Designing a minibinder against a bacterial NUDIX hydrolase

The target is a bacterial NUDIX hydrolase, from a family of enzymes that cleave nucleoside diphosphate derivatives.

Target sequence: MLIRKAGAIILSSDSSDKVGLIYRTKQKDWSFPKGHIESEESSFEAMIREVVEESGLKVKLLQELPDMNYVDSQGNEVLISMYLVKSMDDNNTFGKSGDDVVEWVKIEEVSEILTYENLKKYYREILPIIFSYKSVQE

The site centers on a target helix carrying hydrophobic F44, I48 and V52 alongside charged E45, R49, E50 and E53. Around it lie an acidic loop (E38 to S42), a stretch from G56 to K60, and a loop containing F94 and G95. The binder has 66 residues and meets the site mainly through four strands.

Starting design: MKILLKQLYYEVKTKKDENGEPYFVIIFLNIFKDKKGEIFLRIRIIILKKKKRKKKSYYFNLSKLN

Co-folded model of the target and the binder:
Amino acid sequence: MLIRKAGAIILSSDSSDKVGLIYRTKQKDWSFPKGHIESEESSFEAMIREVVEESGLKVKLLQELPDMNYVDSQGNEVLISMYLVKSMDDNNTFGKSGDDVVEWVKIEEVSEILTYENLKKYYREILPIIFSYKSVQE
Amino acid sequence: MKILLKQLYYEVKTKKDENGEPYFVIIFLNIFKDKKGEIFLRIRIIILKKKKRKKKSYYFNLSKLN
Repeated sequence: MLIRKAGAIILSSDSSDKVGLIYRTKQKDWSFPKGHIESEESSFEAMIREVVEESGLKVKLLQELPDMNYVDSQGNEVLISMYLVKSMDDNNTFGKSGDDVVEWVKIEEVSEILTYENLKKYYREILPIIFSYKSVQE
Repeated sequence: MKILLKQLYYEVKTKKDENGEPYFVIIFLNIFKDKKGEIFLRIRIIILKKKKRKKKSYYFNLSKLN
């Protein structure tokens, strides 16, 4: 069965060298904000909704990223539409549930902090794209 | 099945309710195609409050415009 999700890698507005990660306190894991694409929802709409729900952040789109693809523990193929976005205000993180925490992590440390190997691999593959925005920002 | 052709605009507004609790209003404007191949302008509004969602969508058929 194919599971469709949307998610984002969030660049910091206050620091050009940080990425926003989600720590899920129940699962005790680090990941990018992401979730199921709902009925009648585009992948972009799902990404914005999931970012707001999980982080409370307002973002602007920088570009689309390659899809993330993996097989979950139940054998389902998961396909995640990914976006690179920039936070408009790093401190606007309230209004979500109290279970998850947003942490701003240096770009070079993200791969070590991410919990799952597929996320680490994906991040390393898209890291050159992130660096292209760092150089443009000066 | 509906296909997003183009995302034109979106906005996220932060608001507080009467108890001071924050909530969000998300507004999307986009162009999509339905299963019959007709093209629509869609305005979609999502209200997010304490993980609860309320959604409204408005559709304007562009295929019937010349």

All structures and binding effects described here are computed predictions, not measurements. Substitutions are always in the binder, and each mutant is built from the best design so far and compared with it.

What does F24N do in the binder's second strand, where F24 lies against target V52, G56 and G95?

Result: The mutant is a better predicted binder, and F24N is carried forward. The asparagine still touches target V52 and adds a hydrogen bond to the backbone of F94, although binder R44 loses its salt bridge to target E45. An amide probably suits this spot because it can pair with exposed loop backbone, which a phenyl ring cannot.

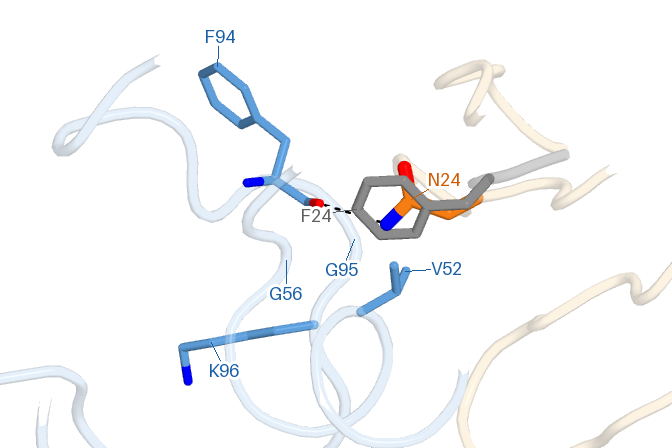
F24N beside target V52, G56, F94 and G95, with the old side chain gray, the new one orange and target residues blue. Here and below, any dashes link polar atoms that lie close in one sampled model; a bond that most other predictions lack is treated as absent in the text.

What about L4F in the first strand, where the leucine only grazes target S42?

Result: Predicted binding is unchanged, so L4 stays. The ring makes fuller contact with target S42, but a small polar residue probably offers little hydrophobic surface to bury.

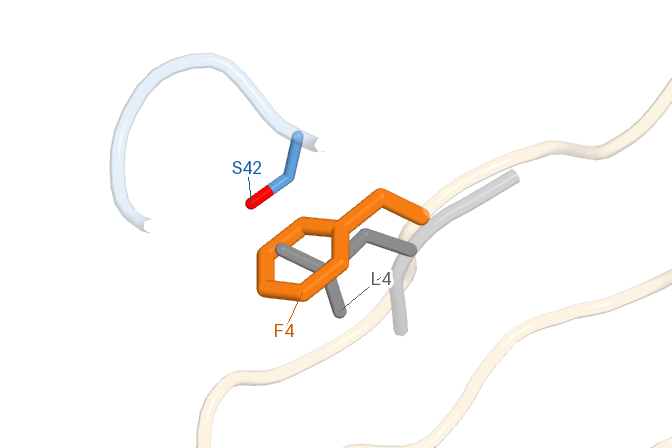
L4F with target S42.

In the third strand, binder R42 forms a salt bridge with target E45 and a hydrogen bond to the backbone of E40. How does R42Y fare?

Result: The calculation disfavors it. Tyrosine only brushes those target residues. Binder R44 picks up both interactions, yet the design still falls behind, suggesting that this acidic patch prefers a long, positive hydrogen-bond donor at position 42.

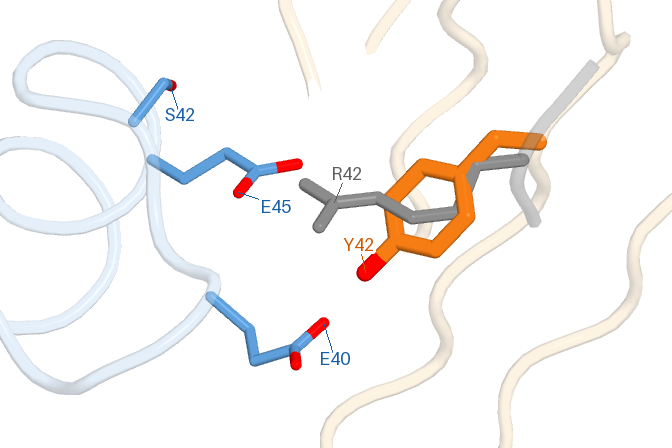
R42Y with target E40, S42 and E45.

What happens with Y10F, V12T and I47T together? In the first strand, Y10 rests on target F44 and I48 and hydrogen-bonds to the V59 backbone, while V12 touches target V52 and K58. Binder I47, in the third strand, has no lasting contact.

Result: The predicted effect is neutral, and none is kept. Binder F10 retains the packing without the hydrogen bond, and T12, shaped much like valine, keeps the same neighbors. Binder R44 gains bonds to target E40 and E45, while binder I46 and K55 lose contacts. Shape may matter more than the hydroxyl at 10, though opposing effects could be canceling.

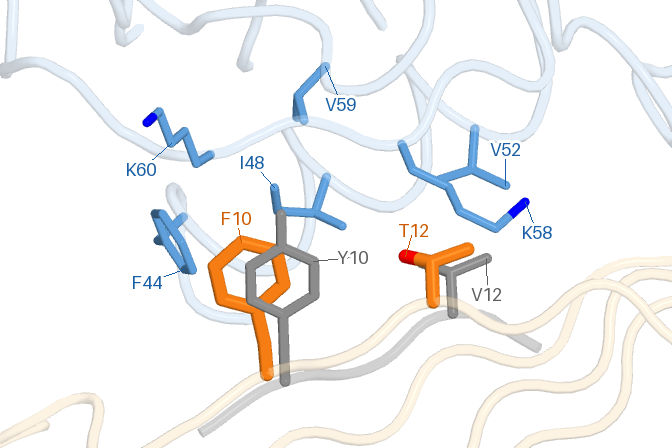
Y10F and V12T with target F44, I48, V52, K58 and V59.

How do K2Q, F28N and R53F combine? Binder K2, in a loop, pairs with target E40, and second-strand F28 covers target F44, E45 and I48. Fourth-strand R53 forms salt bridges with target E38 and E53, close to the like charge of target R49.

Result: This is a much poorer predicted binder. Binder Q2 loses contact, N28 reaches only target E45, and F53 touches target E38 and R49 without salt bridges. Both hydrophobic cover and charge pairing are lost, so no single substitution can take the blame.

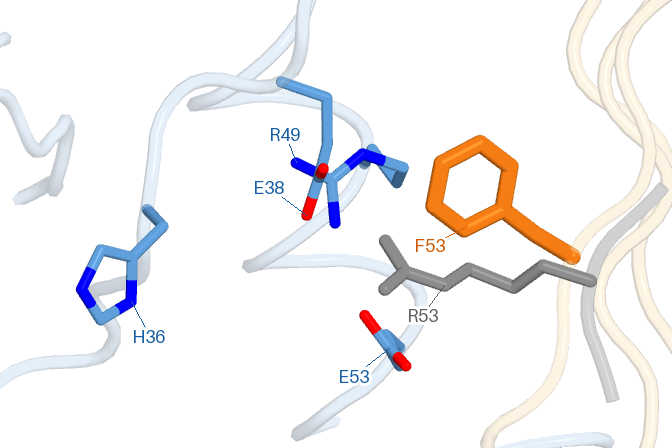
R53F with target H36, E38, R49 and E53.

What is the effect of P22I in the second strand, where the proline sits against target F94 and G95?

Result: The calculation shows no preference, and the proline stays. Isoleucine touches target F94 but not G95, so one nonpolar contact seems to substitute for another.

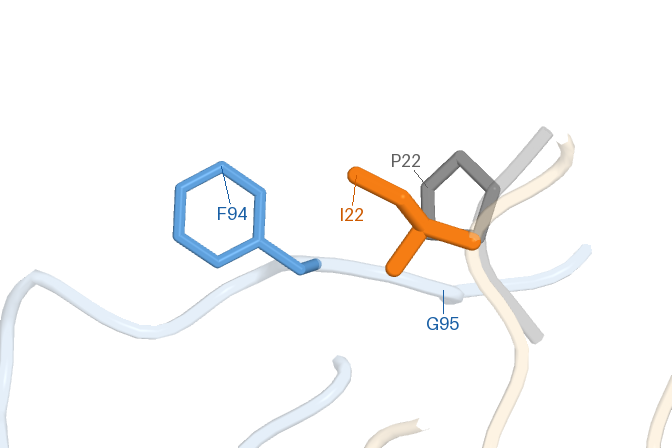
P22I with target F94 and G95.

And F28L by itself, replacing the ring that spans target F44, E45 and I48?

Result: Predicted binding is reduced. Leucine touches only target E45, and binder I46 loses contact with target R49, though binder R44 gains bonds to the acidic patch. Leucine is hydrophobic but apparently lacks the reach to cover target F44 and I48.

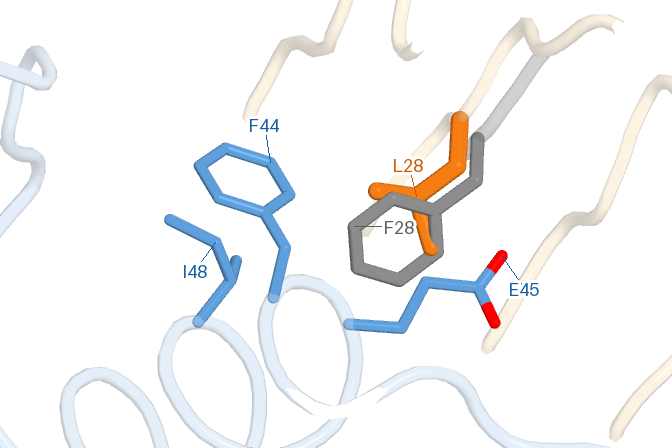
F28L with target F44, E45 and I48.

What follows from V12L, at the valine lying against target V52 and K58?

Result: The predicted effect is strongly negative. The complex cannot be modelled reliably, so no new contacts can be described. Since threonine was tolerated in an earlier combination, this position may need a small side chain branched at the beta carbon, a shape that also suits strands.

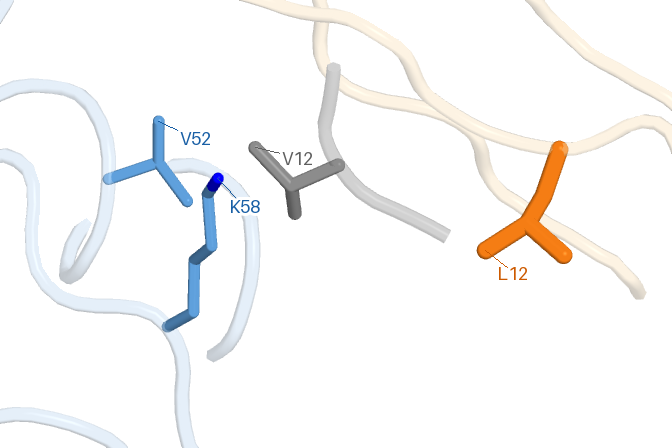
V12L, laid onto the earlier design's pose, with target V52 and K58.

How does F28L fare alongside L4Y and K55I? Binder F28 covers target F44, E45 and I48, L4 skims target S42, and fourth-strand K55 pairs with target E38.

Result: The mutant is predicted to bind about as well, and is not adopted. Binder L28 again reaches only target E45, and I55 loses contact. Meanwhile Y4 settles against target S42, binder R53 gains a salt bridge to target E50, and binder R44 bonds to the target E40 backbone. These gains may offset the cost of F28L, but their shares cannot be separated.

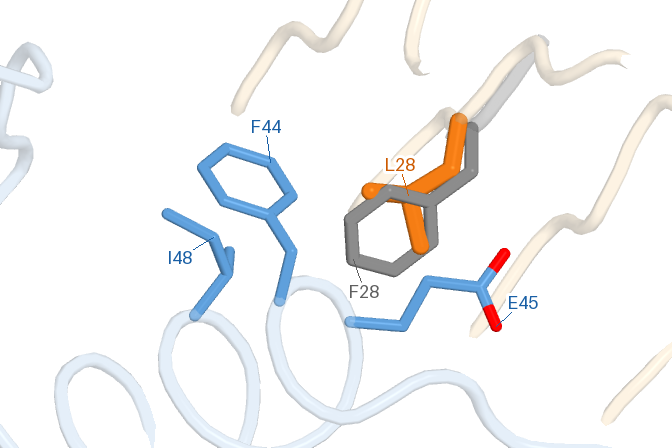
F28L with target F44, E45 and I48.

What does R53Q do to the arginine that pairs with target E38 and E53 beside target R49?

Result: Predicted binding holds steady, and the arginine remains. Glutamine hydrogen-bonds to target E53. Giving up the salt bridges may be balanced by relief from the repulsion with target R49.

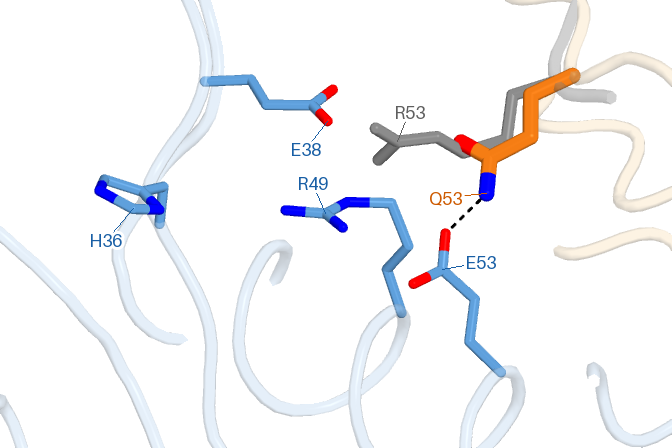
R53Q with target H36, E38, R49 and E53.

What about L4F, I46V and K51G together? Binder L4 lightly touches target S42, third-strand I46 lies against target R49, and loop residue K51 has no steady partner.

Result: The calculation favors this mutant, and all three substitutions are carried forward. Binder F4 rests on target S42, V46 keeps the contact with target R49, and G51 comes just within reach of target S97. Binder R53 adds packing against target E38 and a salt bridge to E50. L4F alone was neutral, so the gain probably involves the other two, perhaps through glycine letting the loop adjust.

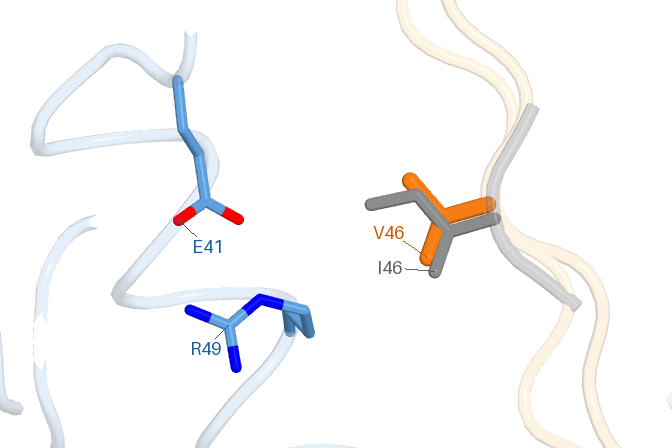
I46V with target E41 and R49.

How do I26V, L48F and R53L fare? Second-strand I26 touches target I48, R49 and V52, and third-strand L48 touches target R49, V52 and E53. Binder R53 now pairs with target E38, E50 and E53.

Result: Predicted binding is sharply reduced. Binder V26 retains only target V52, F48 only target E53, and L53 only target R49. Binder F28 also slips off target F44. The close fit along the helix seems to be disrupted, though no single cause is isolated.

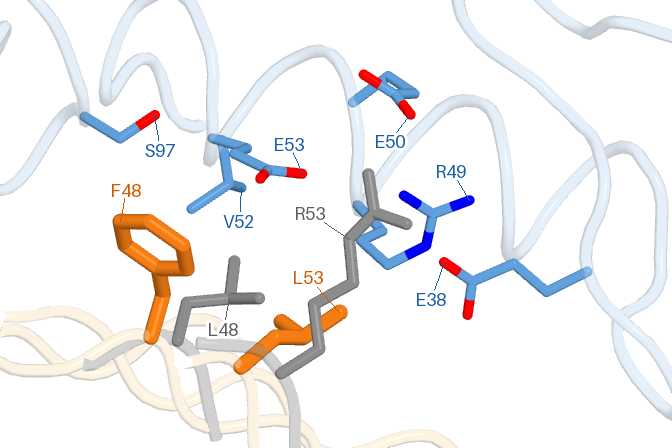
R53L and L48F with target E38, R49, E50, V52 and E53.

What comes of T14K in the first strand, where the threonine hydrogen-bonds to target K58?

Result: The predicted effect is negligible, so T14 stays. Lysine bonds to the backbone of target G56 and touches N92 and F94. Binder E11 and K16 gain contacts with target K58 and F94, respectively, but binder V12 loses target V52. New contacts at the edge may simply be traded for one nearer the center.

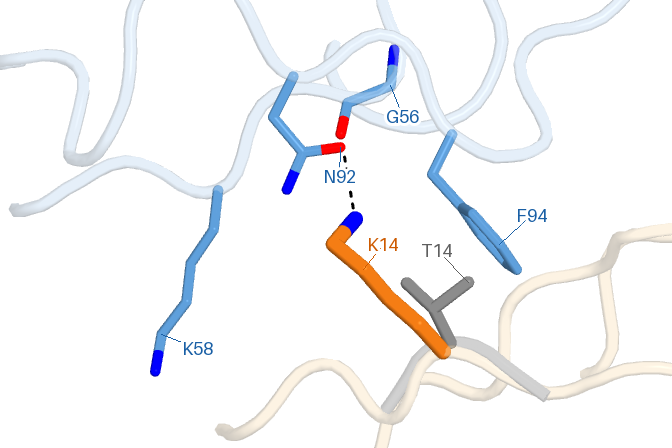
T14K with target G56, K58, N92 and F94.

What if I26N, N30G and R53L are combined? Binder I26 lies on target I48, R49 and V52, second-strand N30 hydrogen-bonds to target E45, and R53 pairs with target E38, E50 and E53.

Result: The mutant is predicted to bind worse. Binder N26 touches only target I48, G30 makes no contact, and L53 keeps only target R49. Binder V12 and N24 both leave target V52, and Y10 loses its hydrogen bond. Uncovering target V52 is a plausible cost, but the lost polar contacts could also contribute.

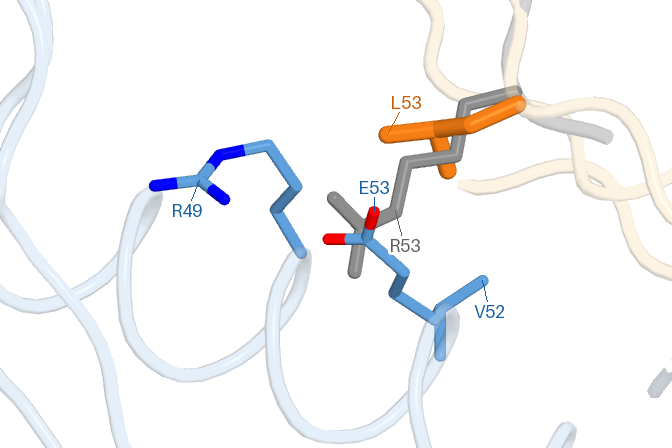
R53L with target R49, V52 and E53, the old binder laid onto the new pose.

How does P22I behave in the present design, where the proline touches target G95?

Result: It is neither favored nor disfavored by the calculation, and is not kept. Isoleucine contacts target F94 instead, apparently an even exchange.

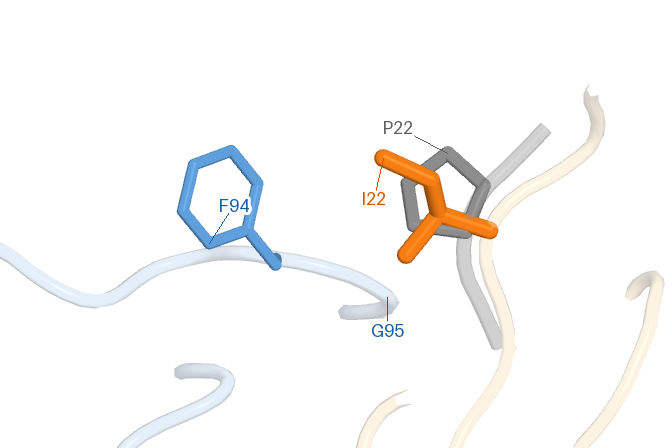
P22I with target F94 and G95.

What does the charge reversal R53E do, given the arginine's salt bridges to target E38, E50 and E53?

Result: Predicted binding is about the same, and the arginine stays. Glutamate forms a salt bridge with target R49 but sits near the like charges of target E38, E41 and E53. This mixed patch probably offers either charge both attraction and repulsion, which also fits the neutral outcome with glutamine.

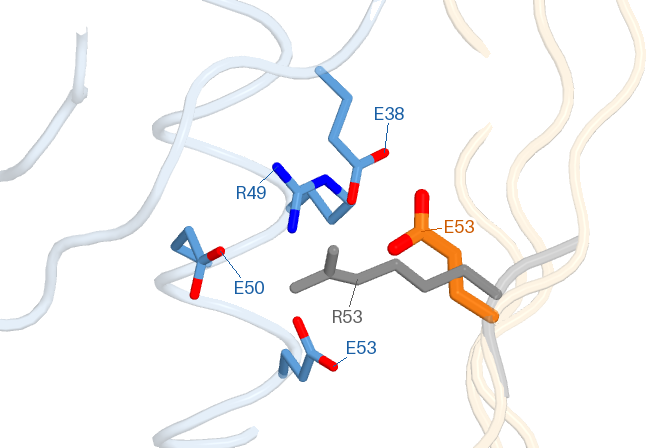
R53E with target E38, R49, E50 and E53.

What about F32V, at a second-strand residue with no steady contact with the target?

Result: Predicted binding is improved, and F32V is carried forward. Valine makes no contact either, though binder R44 gains a hydrogen bond to the target E40 backbone. That bond also appeared in poorer mutants, so the contacts do not explain the gain. Valine's preference for strands may help the binder's own fold.

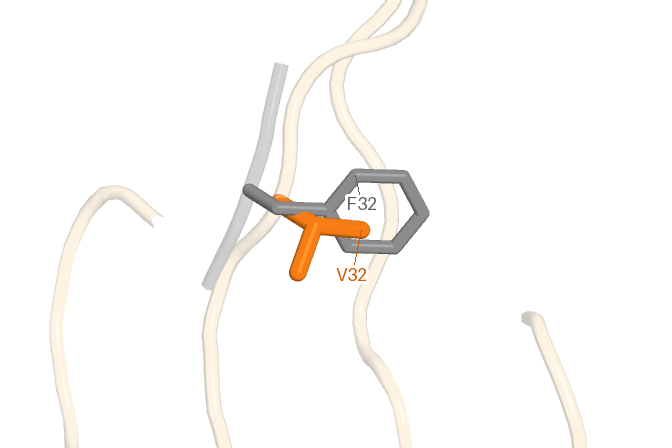
F32V, with no target residue close enough to be drawn.

With F32V in place, how does P22I fare, the proline lying against target F94 and G95?

Result: The mutant is an equally good predicted binder, and the proline is retained. Isoleucine touches only target F94, and binder V46 loses contact with target R49. Position 22 seems to accept either side chain.

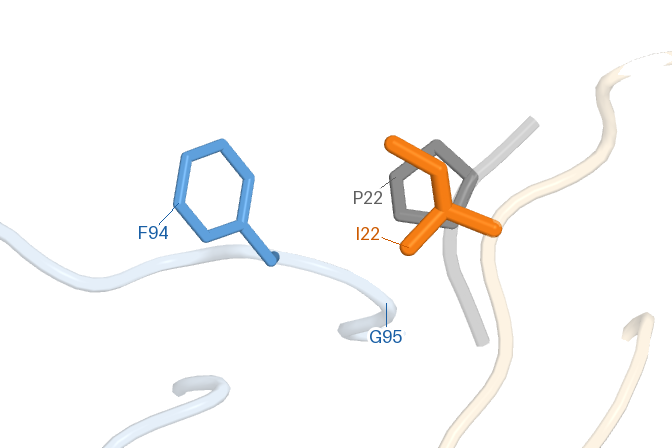
P22I with target F94 and G95.

The best design overall carries L4F, F24N, F32V, I46V and K51G. It is a far better predicted binder than the starting design, and its interface is modelled with confidence.

Final design: MKIFLKQLYYEVKTKKDENGEPYNVIIFLNIVKDKKGEIFLRIRIVILKKGKRKKKSYYFNLSKLN

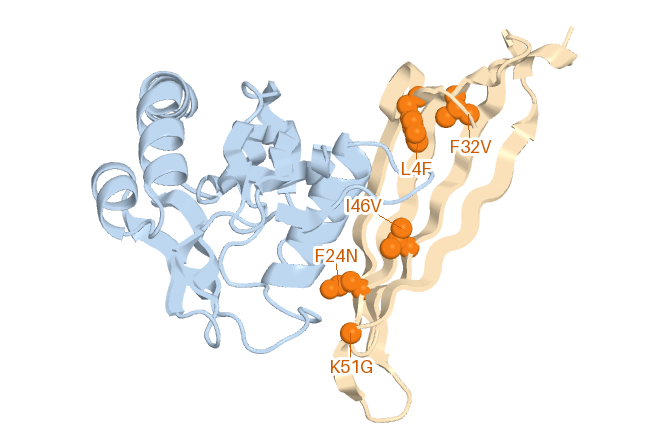
The final complex, with the target pale blue, the binder pale orange and side chains that differ from the start as orange spheres.

What does this target want from a binder? The predictions favor close hydrophobic cover of target F44, I48 and V52, supplied by aromatic rings at binder 10 and 28, a small branched residue at 12, and aliphatic I26 and L48, the latter two varied only in combinations. At the borders they favor specific polar partners: asparagine at binder 24 for the target F94 backbone, and arginine at binder 42 for target E40 and E45. Valine at binder 32 helps, seemingly indirectly, while F4, V46 and G51 are favored as a set.

Binder 22 accepts proline or isoleucine, 14 accepts threonine or lysine, and 53 accepts polar side chains of any charge tested. Hydrophobic residues at 53 appear only in disfavored combinations, so their own effect is uncertain. The predictions argue against leucine at binder 12, tyrosine at 42, shrinking the ring at 28 without compensation, and combinations that thin the packing along the target helix.